The target is an archaeal protein containing a DUF5615 domain.

Target sequence: MEERFLLDENVPVSIIEFLRRKGFQARRVTEAAGRGVSNGHVVDLAARSGEVILTLDSDFLIPRFNQTTKVIVVDVHPRTPPVVTQLLERYLEDCLSLLKTTKVVRVTKTGPILAENQ

Starting minibinder, 66 residues: QRPPGAATAEEVREQIRLYRAKFERKMRSGALRSPEERRAYTRLYRRVRAIHLRHLERVEAAERAQ

Folding the sequences together gives this model.
Amino acid sequence: MEERFLLDENVPVSIIEFLRRKGFQARRVTEAAGRGVSNGHVVDLAARSGEVILTLDSDFLIPRFNQTTKVIVVDVHPRTPPVVTQLLERYLEDCLSLLKTTKVVRVTKTGPILAENQ
Amino acid sequence: QRPPGAATAEEVREQIRLYRAKFERKMRSGALRSPEERRAYTRLYRRVRAIHLRHLERVEAAERAQ
Repeated sequence: MEERFLLDENVPVSIIEFLRRKGFQARRVTEAAGRGVSNGHVVDLAARSGEVILTLDSDFLIPRFNQTTKVIVVDVHPRTPPVVTQLLERYLEDCLSLLKTTKVVRVTKTGPILAENQ
Repeated sequence: QRPPGAATAEEVREQIRLYRAKFERKMRSGALRSPEERRAYTRLYRRVRAIHLRHLERVEAAERAQ
């Protein structure tokens, strides 16, 4: 089965449609739990459902937010829908491949990189 | 013309260089105590490096073609 994504509140809404066109299931945290949900709550939701978290929030690089679920942190500027979409078009499959053996991938304009403990 | 979020070839080369230096520091640091840990980290590094190298080729080709 294709991976399923839980999109953090800060991810552009159009990314849901992008992911669905690529054959993935995706939902937003705001649809599942409302606005202003803490990072810990997002982790709990994703862990219960087996979803991969997609977020622009680098706080998910902190180890307590990536022990029980997998996370892709998108680190680009500007954080507009076209830029985020272009990045994911190029690297999403590579990020998912790396997540088979690690919990956290940070992706930038130069490509995915592995997160380290802080 | 380059989109706002796009990397230059030089930026990708610098990322590759910095990432190799990071890998070598980790391997020498003693943080990976077992042969299994060292091998797993090396495999993961090689996968990331392969991705960066493929991206570099694409960016270099795009810069030549304009």

The site combines a helical face of the target, including Arg90, Tyr91, Asp94 and Leu98, with a stretch of loop and strand from Lys109 to Gln118. The binder meets it with an N-terminal loop and two helices. Residues named here with numbers above 66 are the target's, and the rest are the binder's.

All structures and binding outcomes are computed, with no experiments behind them. Each candidate makes replacements in the template, the best design so far, and is compared with it.

Binder His55, in helix 2, rests against target Arg90, Tyr91 and Thr110 and hydrogen-bonds to Tyr91. Is the H55Q candidate predicted to bind worse?

Result: Yes, far worse. It cannot be placed reliably on the target. Flexible, polar glutamine may be a poor substitute for the ring's packing.

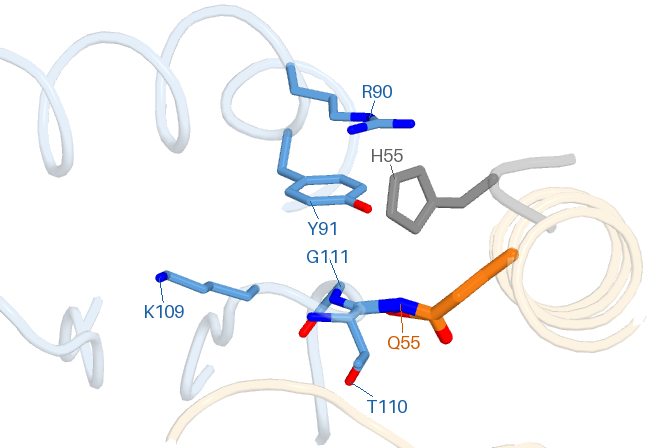
H55Q, with the old side chain gray, the new one orange, and target residues including Arg90, Tyr91 and Thr110 blue. Each close-up shows one of several predicted models, with close polar atoms joined by dashes; the text counts only contacts that most of the models share.

In helix 2, Ala40 has no stable contact, while Arg47 touches target Leu98 and hydrogen-bonds to Ser97 and Thr101. What affinity change is expected from A40R+R47Q?

Result: An increase, and this becomes the template. Arg40 hydrogen-bonds to the Thr101 backbone, and Gln47 keeps the Leu98 contact. An anchor farther along the helix may help, though neither replacement is tested alone.

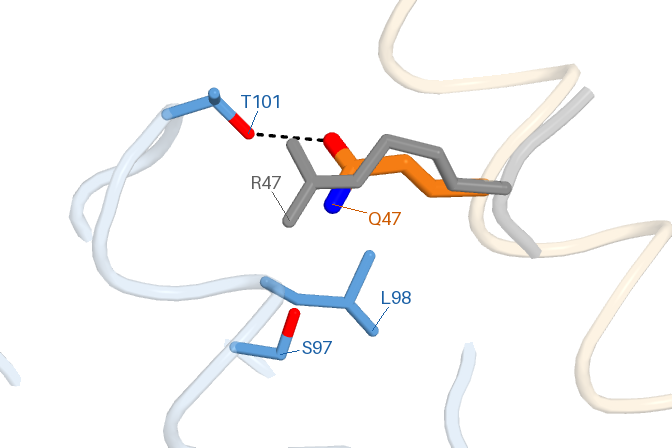
R47Q beside target Ser97, Leu98 and Thr101.

His52, in helix 2, hydrogen-bonds to the backbone of target Pro112. Should H52V be considered a predicted gain in binding?

Result: No, it is neutral, and the template stays. Valine only grazes Thr110, Gly111 and Pro112, and binder Tyr19 loses its hold on Ile113 and Leu114. The Pro112 bond appears dispensable.

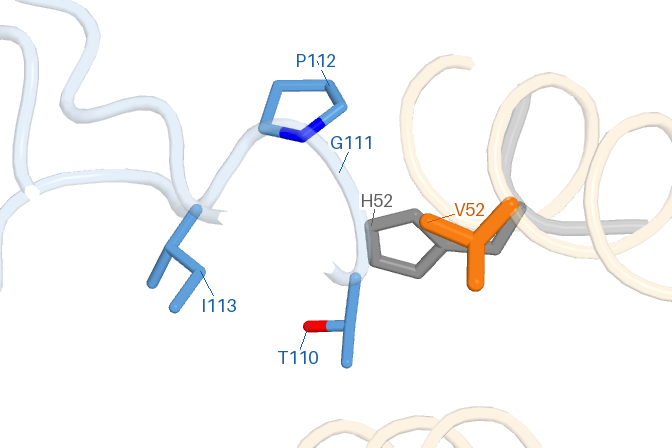
H52V beside target Thr110, Gly111, Pro112 and Ile113.

Loop residue Ala7 lies against target Lys109 and Thr110, Gln47 touches Leu98, and His52 bonds to Pro112. Does A7D+Q47W+H52S improve or worsen modelled binding?

Result: It worsens it greatly, leaving no dependable binding geometry. A charge at close-fitting position 7 or a bulky ring at 47 could be responsible, but the effects cannot be separated.

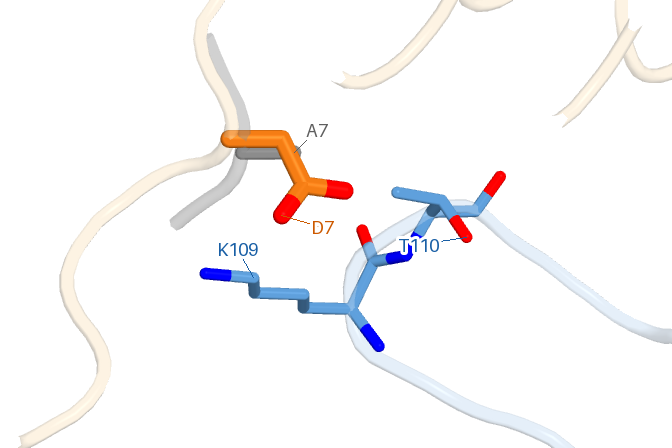
A7D laid onto the template's pose, near target Lys109 and Thr110.

Pro3, in the loop, brushes target Gln86, and Glu11, in helix 1, forms a salt bridge with Lys109. What does P3N+E11D do to predicted affinity?

Result: It reduces it. Asn3 hydrogen-bonds to Gln86, Asp11 keeps the bridge, and binder Gln15 gains a bond to Thr110, while His55 loses contact with Arg90. These contacts do not clearly explain the decline.

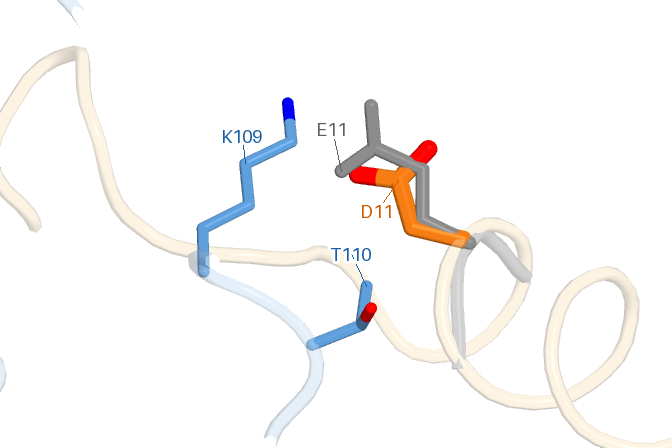
E11D beside target Lys109 and Thr110.

Ala7 and Glu11 both engage target Lys109, while Leu44, in helix 2, sits against Thr101 and Leu114. Is A7P+E11L+L44A expected to bind worse?

Result: Yes, much worse, and no credible complex emerges. Removing both a charge pair and a hydrophobic side chain while stiffening the loop is probably too costly.

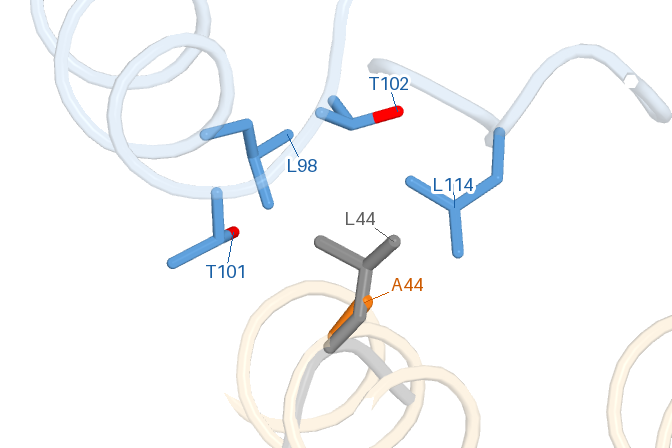
L44A among target Leu98, Thr101, Thr102 and Leu114.

In the loop, Arg2 makes no lasting contact and Ala6 only skims target Lys109. How is affinity expected to change with R2P+A6E?

Result: It increases, and both replacements are carried forward. Glu6 hydrogen-bonds to Gln86 and forms a salt bridge with Arg90. That pairing is a plausible cause, although Pro2, also without a lasting contact, might help shape the loop.

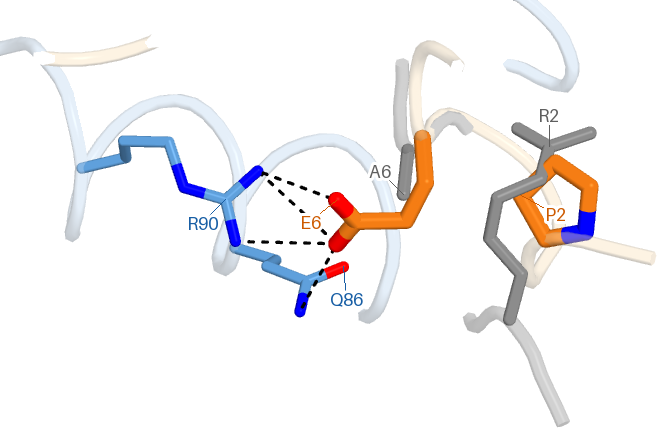
R2P+A6E with target Gln86 and Arg90.

In helix 1, Val12 lightly touches target Thr110 and Gln15 rests on it. In helix 2, Ile51 nestles among Tyr91, Asp94, Leu98 and Pro112. Does V12I+Q15K+I51V count as a computed gain in binding?

Result: No, it is a loss. Ile12 and Lys15 both contact Thr110, but Val51 no longer reaches Leu98. The smaller side chain may fill this largely hydrophobic patch less well.

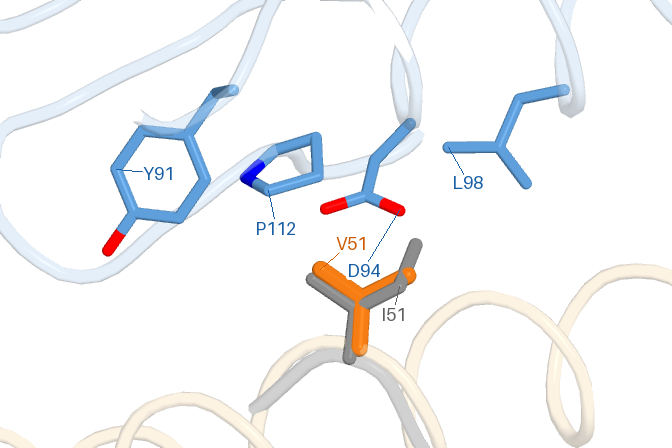
I51V among target Tyr91, Asp94, Leu98 and Pro112.

Lys26, in helix 1, has glancing contact with target Glu116 and Gln118, and Ile51 occupies the patch just described. Is K26L+I51V predicted to improve or worsen binding?

Result: To worsen it. Leu26 finds no stable partner, and Val51 again misses Leu98. The repeat casts suspicion on I51V, though neither candidate isolates it.

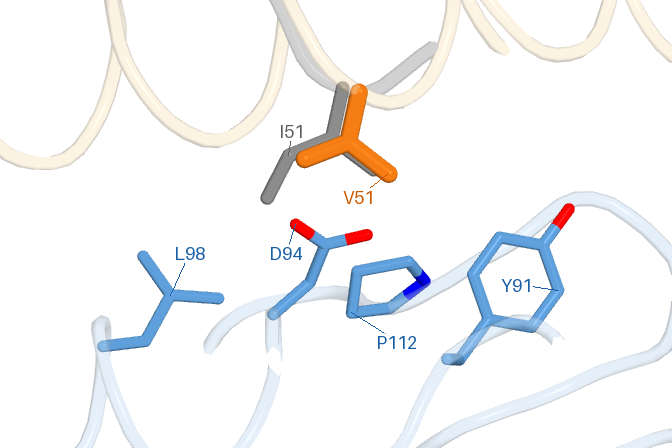
I51V with target Tyr91, Asp94, Leu98 and Pro112.

In helix 2, Leu44 contacts target Thr101, Thr102 and Leu114, and Arg54 forms a salt bridge with Asp94. What does L44I+R54K do to computed affinity?

Result: It lowers it. Ile44 loses Thr102, Lys54 fails to keep the bridge, and binder His52 and His55 lose packing against Gly111 and Thr110, respectively. Shape and reach seem to matter even when hydrophobicity and charge are preserved.

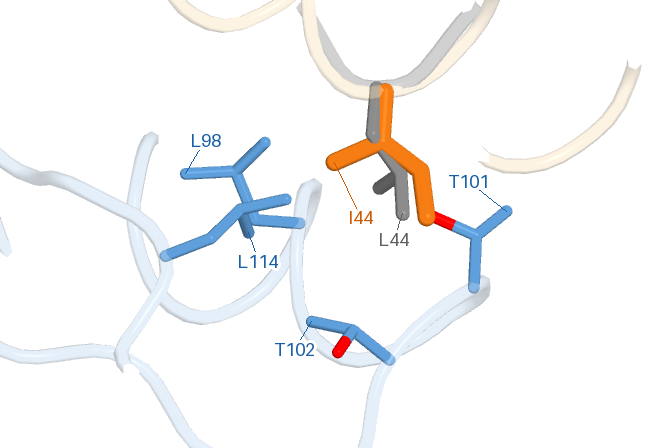
L44I among target Leu98, Thr101, Thr102 and Leu114.

Ala7 adjoins target Lys109 and Thr110, and His55 meets Arg90, Tyr91 and Thr110. Is A7Y+H55D predicted to bind worse?

Result: Yes, far worse, with no trustworthy placement. Tyrosine may crowd the loop, and aspartate may be costly to shield from water at position 55.

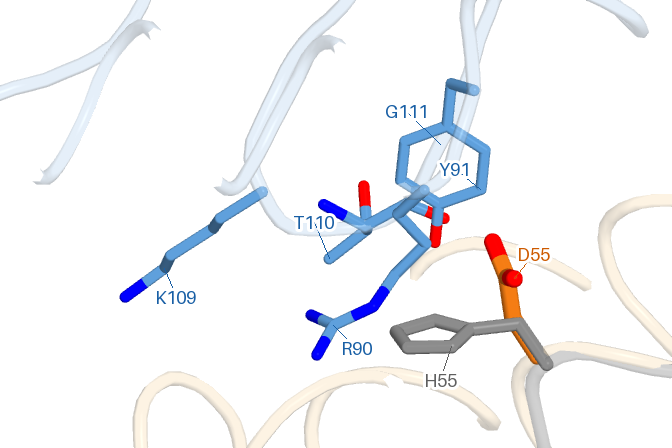
H55D laid onto the template's pose, near target Arg90, Tyr91 and Thr110.

Tyr19, in helix 1, lies against target Ile113 and Leu114 and hydrogen-bonds to the Leu114 backbone. What is the expected affinity change for Y19L?

Result: An increase, making this the template. Leu19 keeps only the Ile113 contact. Binder Gln15 now also reaches Ile113, His52 switches its hydrogen bond from Pro112 to Thr110, and Ile51 loses Leu98, so that contact is not always needed. The smaller residue may let the helices settle more favorably along the strand.

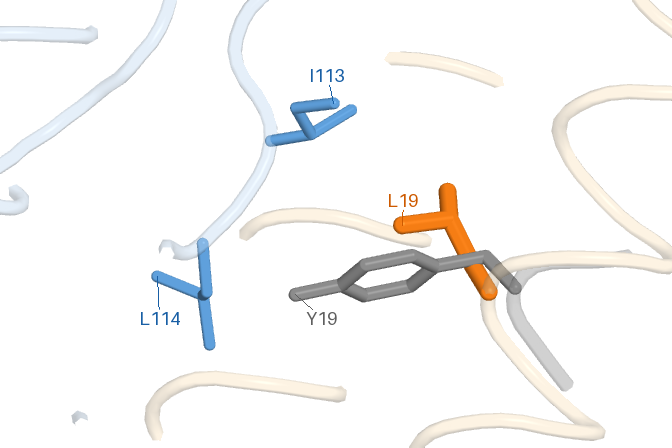
Y19L beside target Ile113 and Leu114.

Gln15 touches target Thr110 and Ile113. In helix 2, Tyr45 grazes Leu114, and Val48 contacts Leu98 and Leu114. Should Q15R+Y45M+V48I be considered a predicted gain in binding?

Result: Yes, and all three join the template. Arg15 and Ile48 keep their predecessors' partners, Met45 settles against Leu114, and Ile51 regains Leu98. Binder Lys22 trades its Glu116 salt bridge for backbone hydrogen bonds, while Leu19 loses Ile113 and Tyr41 loses Gln118. Better hydrophobic coverage of the target's two leucines may explain the gain.

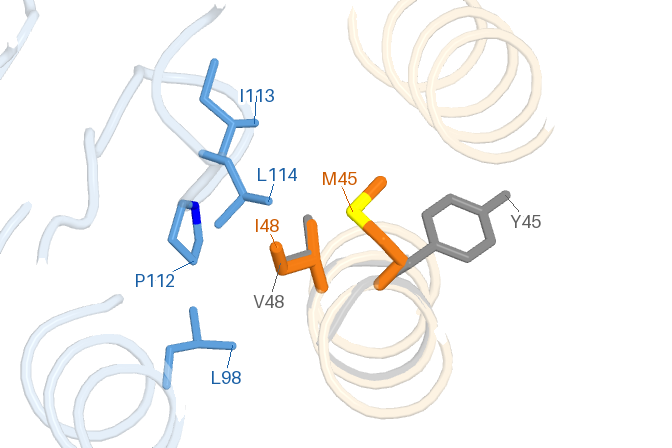
Y45M+V48I with target Leu98, Pro112, Ile113 and Leu114.

Arg40 touches target Thr101 and bonds to its backbone, while Gln47 bonds to Ser97 and touches Leu98. Does R40E+Q47L improve or worsen modelled binding?

Result: Neither, so the template stays. Glu40 scarcely reaches Thr101, and Leu47 retains Leu98. The hydrogen bonds at this edge appear optional.

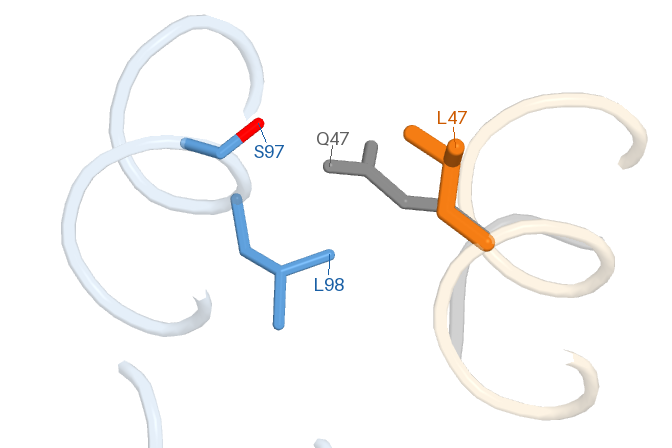
Q47L beside target Ser97 and Leu98.

Glu6 links the binder's loop to target Gln86 and Arg90. What does E6D do to predicted affinity?

Result: It leaves it about the same, and Glu6 stays. The shorter aspartate loses the Gln86 bond but keeps the Arg90 salt bridge, suggesting that charge matters more than length here.

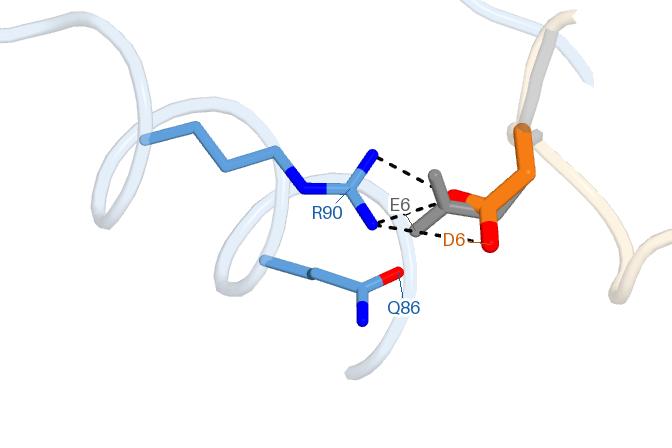
E6D beside target Gln86 and Arg90.

Lys22, in helix 1, bonds to the backbone of target Glu116 and Gln118. Arg58, in helix 2, sits near the likewise positive Arg90. Is K22R+R58V expected to bind worse?

Result: No, about equally, and it is not adopted. Arg22 bonds to the backbone of Ala115 and Gln118 and rests against Glu116, while Val58 has no persistent contact. Removing the like-charge pairing brings no evident benefit, perhaps because water screens it.

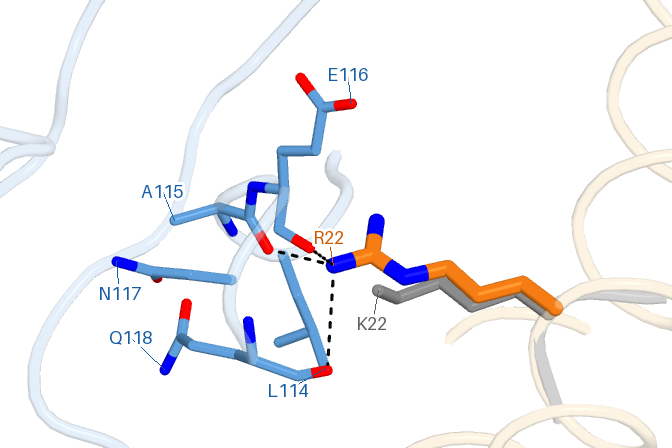
K22R near target Ala115, Glu116 and Gln118.

His55 now hydrogen-bonds to target Tyr91 and the Thr110 backbone, and leans on Thr110. What affinity change is expected for H55L?

Result: None to speak of, and His55 stays. Leucine keeps the Thr110 packing without either bond, although binder Ala7 and Val12 lose Thr110 and Ile51 loses Leu98. Packing may matter more here than hydrogen bonding, though glutamine and aspartate were tried on earlier templates.

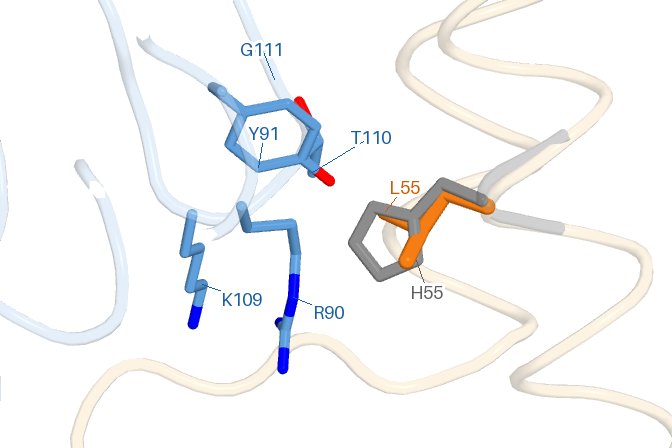
H55L near target Arg90, Tyr91 and Thr110.

Arg40 holds target Thr101, and Ile48 covers Leu98 and Leu114. Does R40A+I48V count as a computed gain in binding?

Result: No, it is neutral, and the template is unchanged. Ala40 loses Thr101, while Val48 still reaches both leucines. Neither arginine's reach nor isoleucine's extra carbon seems essential here.

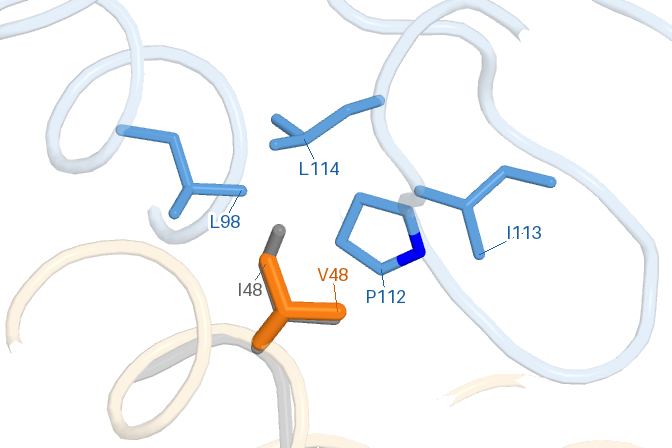
I48V among target Leu98, Pro112, Ile113 and Leu114.

Glu11 pairs with target Lys109, Lys22 bonds to the backbone of Glu116 and Gln118, and Arg54 pairs with Asp94. What does E11K+K22E+R54L do to predicted affinity?

Result: It reduces it sharply, and the binder has no convincing position on the target. The charge reversals probably create repulsion at Lys109 and Glu116, while leucine cannot form a salt bridge with Asp94. Their separate contributions are unknown.

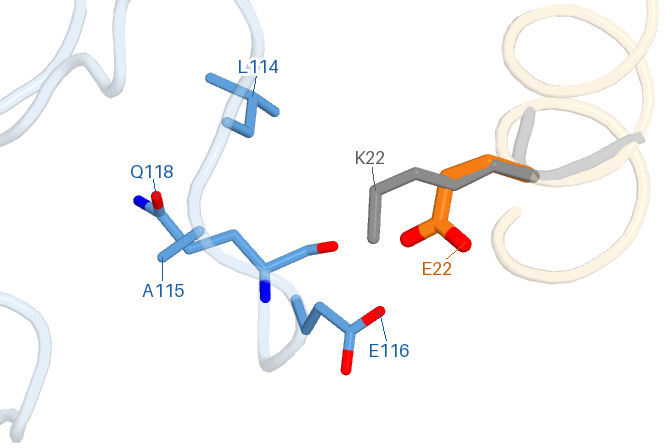
K22E laid onto the template's pose, near target Ala115, Glu116 and Gln118.

The best design overall carries R2P+A6E+Q15R+Y19L+A40R+Y45M+R47Q+V48I. It is predicted to bind far better than the starting design, with a confidently modelled interface.

Final sequence: QPPPGEATAEEVRERIRLLRAKFERKMRSGALRSPEERRRYTRLMRQIRAIHLRHLERVEAAERAQ

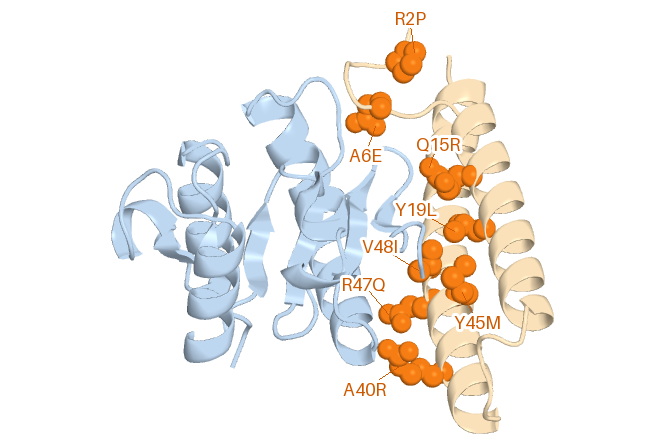
The final complex, with the target pale blue, the binder pale orange, and side chains that differ from the start as orange spheres.

The predictions favor a hydrophobic face on helix 2, with Leu44, Met45, isoleucine or valine at 48, and Ile51 covering the target around Leu98, Pro112 and Leu114. Position 55 suits histidine or leucine against Thr110, and leucine does better than tyrosine at 19. Around this core they favor complementary charges: an acid at 6 for Arg90, Glu11 for Lys109, Arg54 for Asp94, and lysine or arginine at 22 for the backbone of the target's tail. Binder positions 40, 47, 52 and 58 tolerate some variation.

The predictions argue most directly against glutamine at 55. On the less certain evidence of combined replacements, they also favor keeping Ala7 and avoiding aspartate at 55, valine at 51, alanine or isoleucine at 44, the loss of Arg54, and reversed charges at 11 and 22.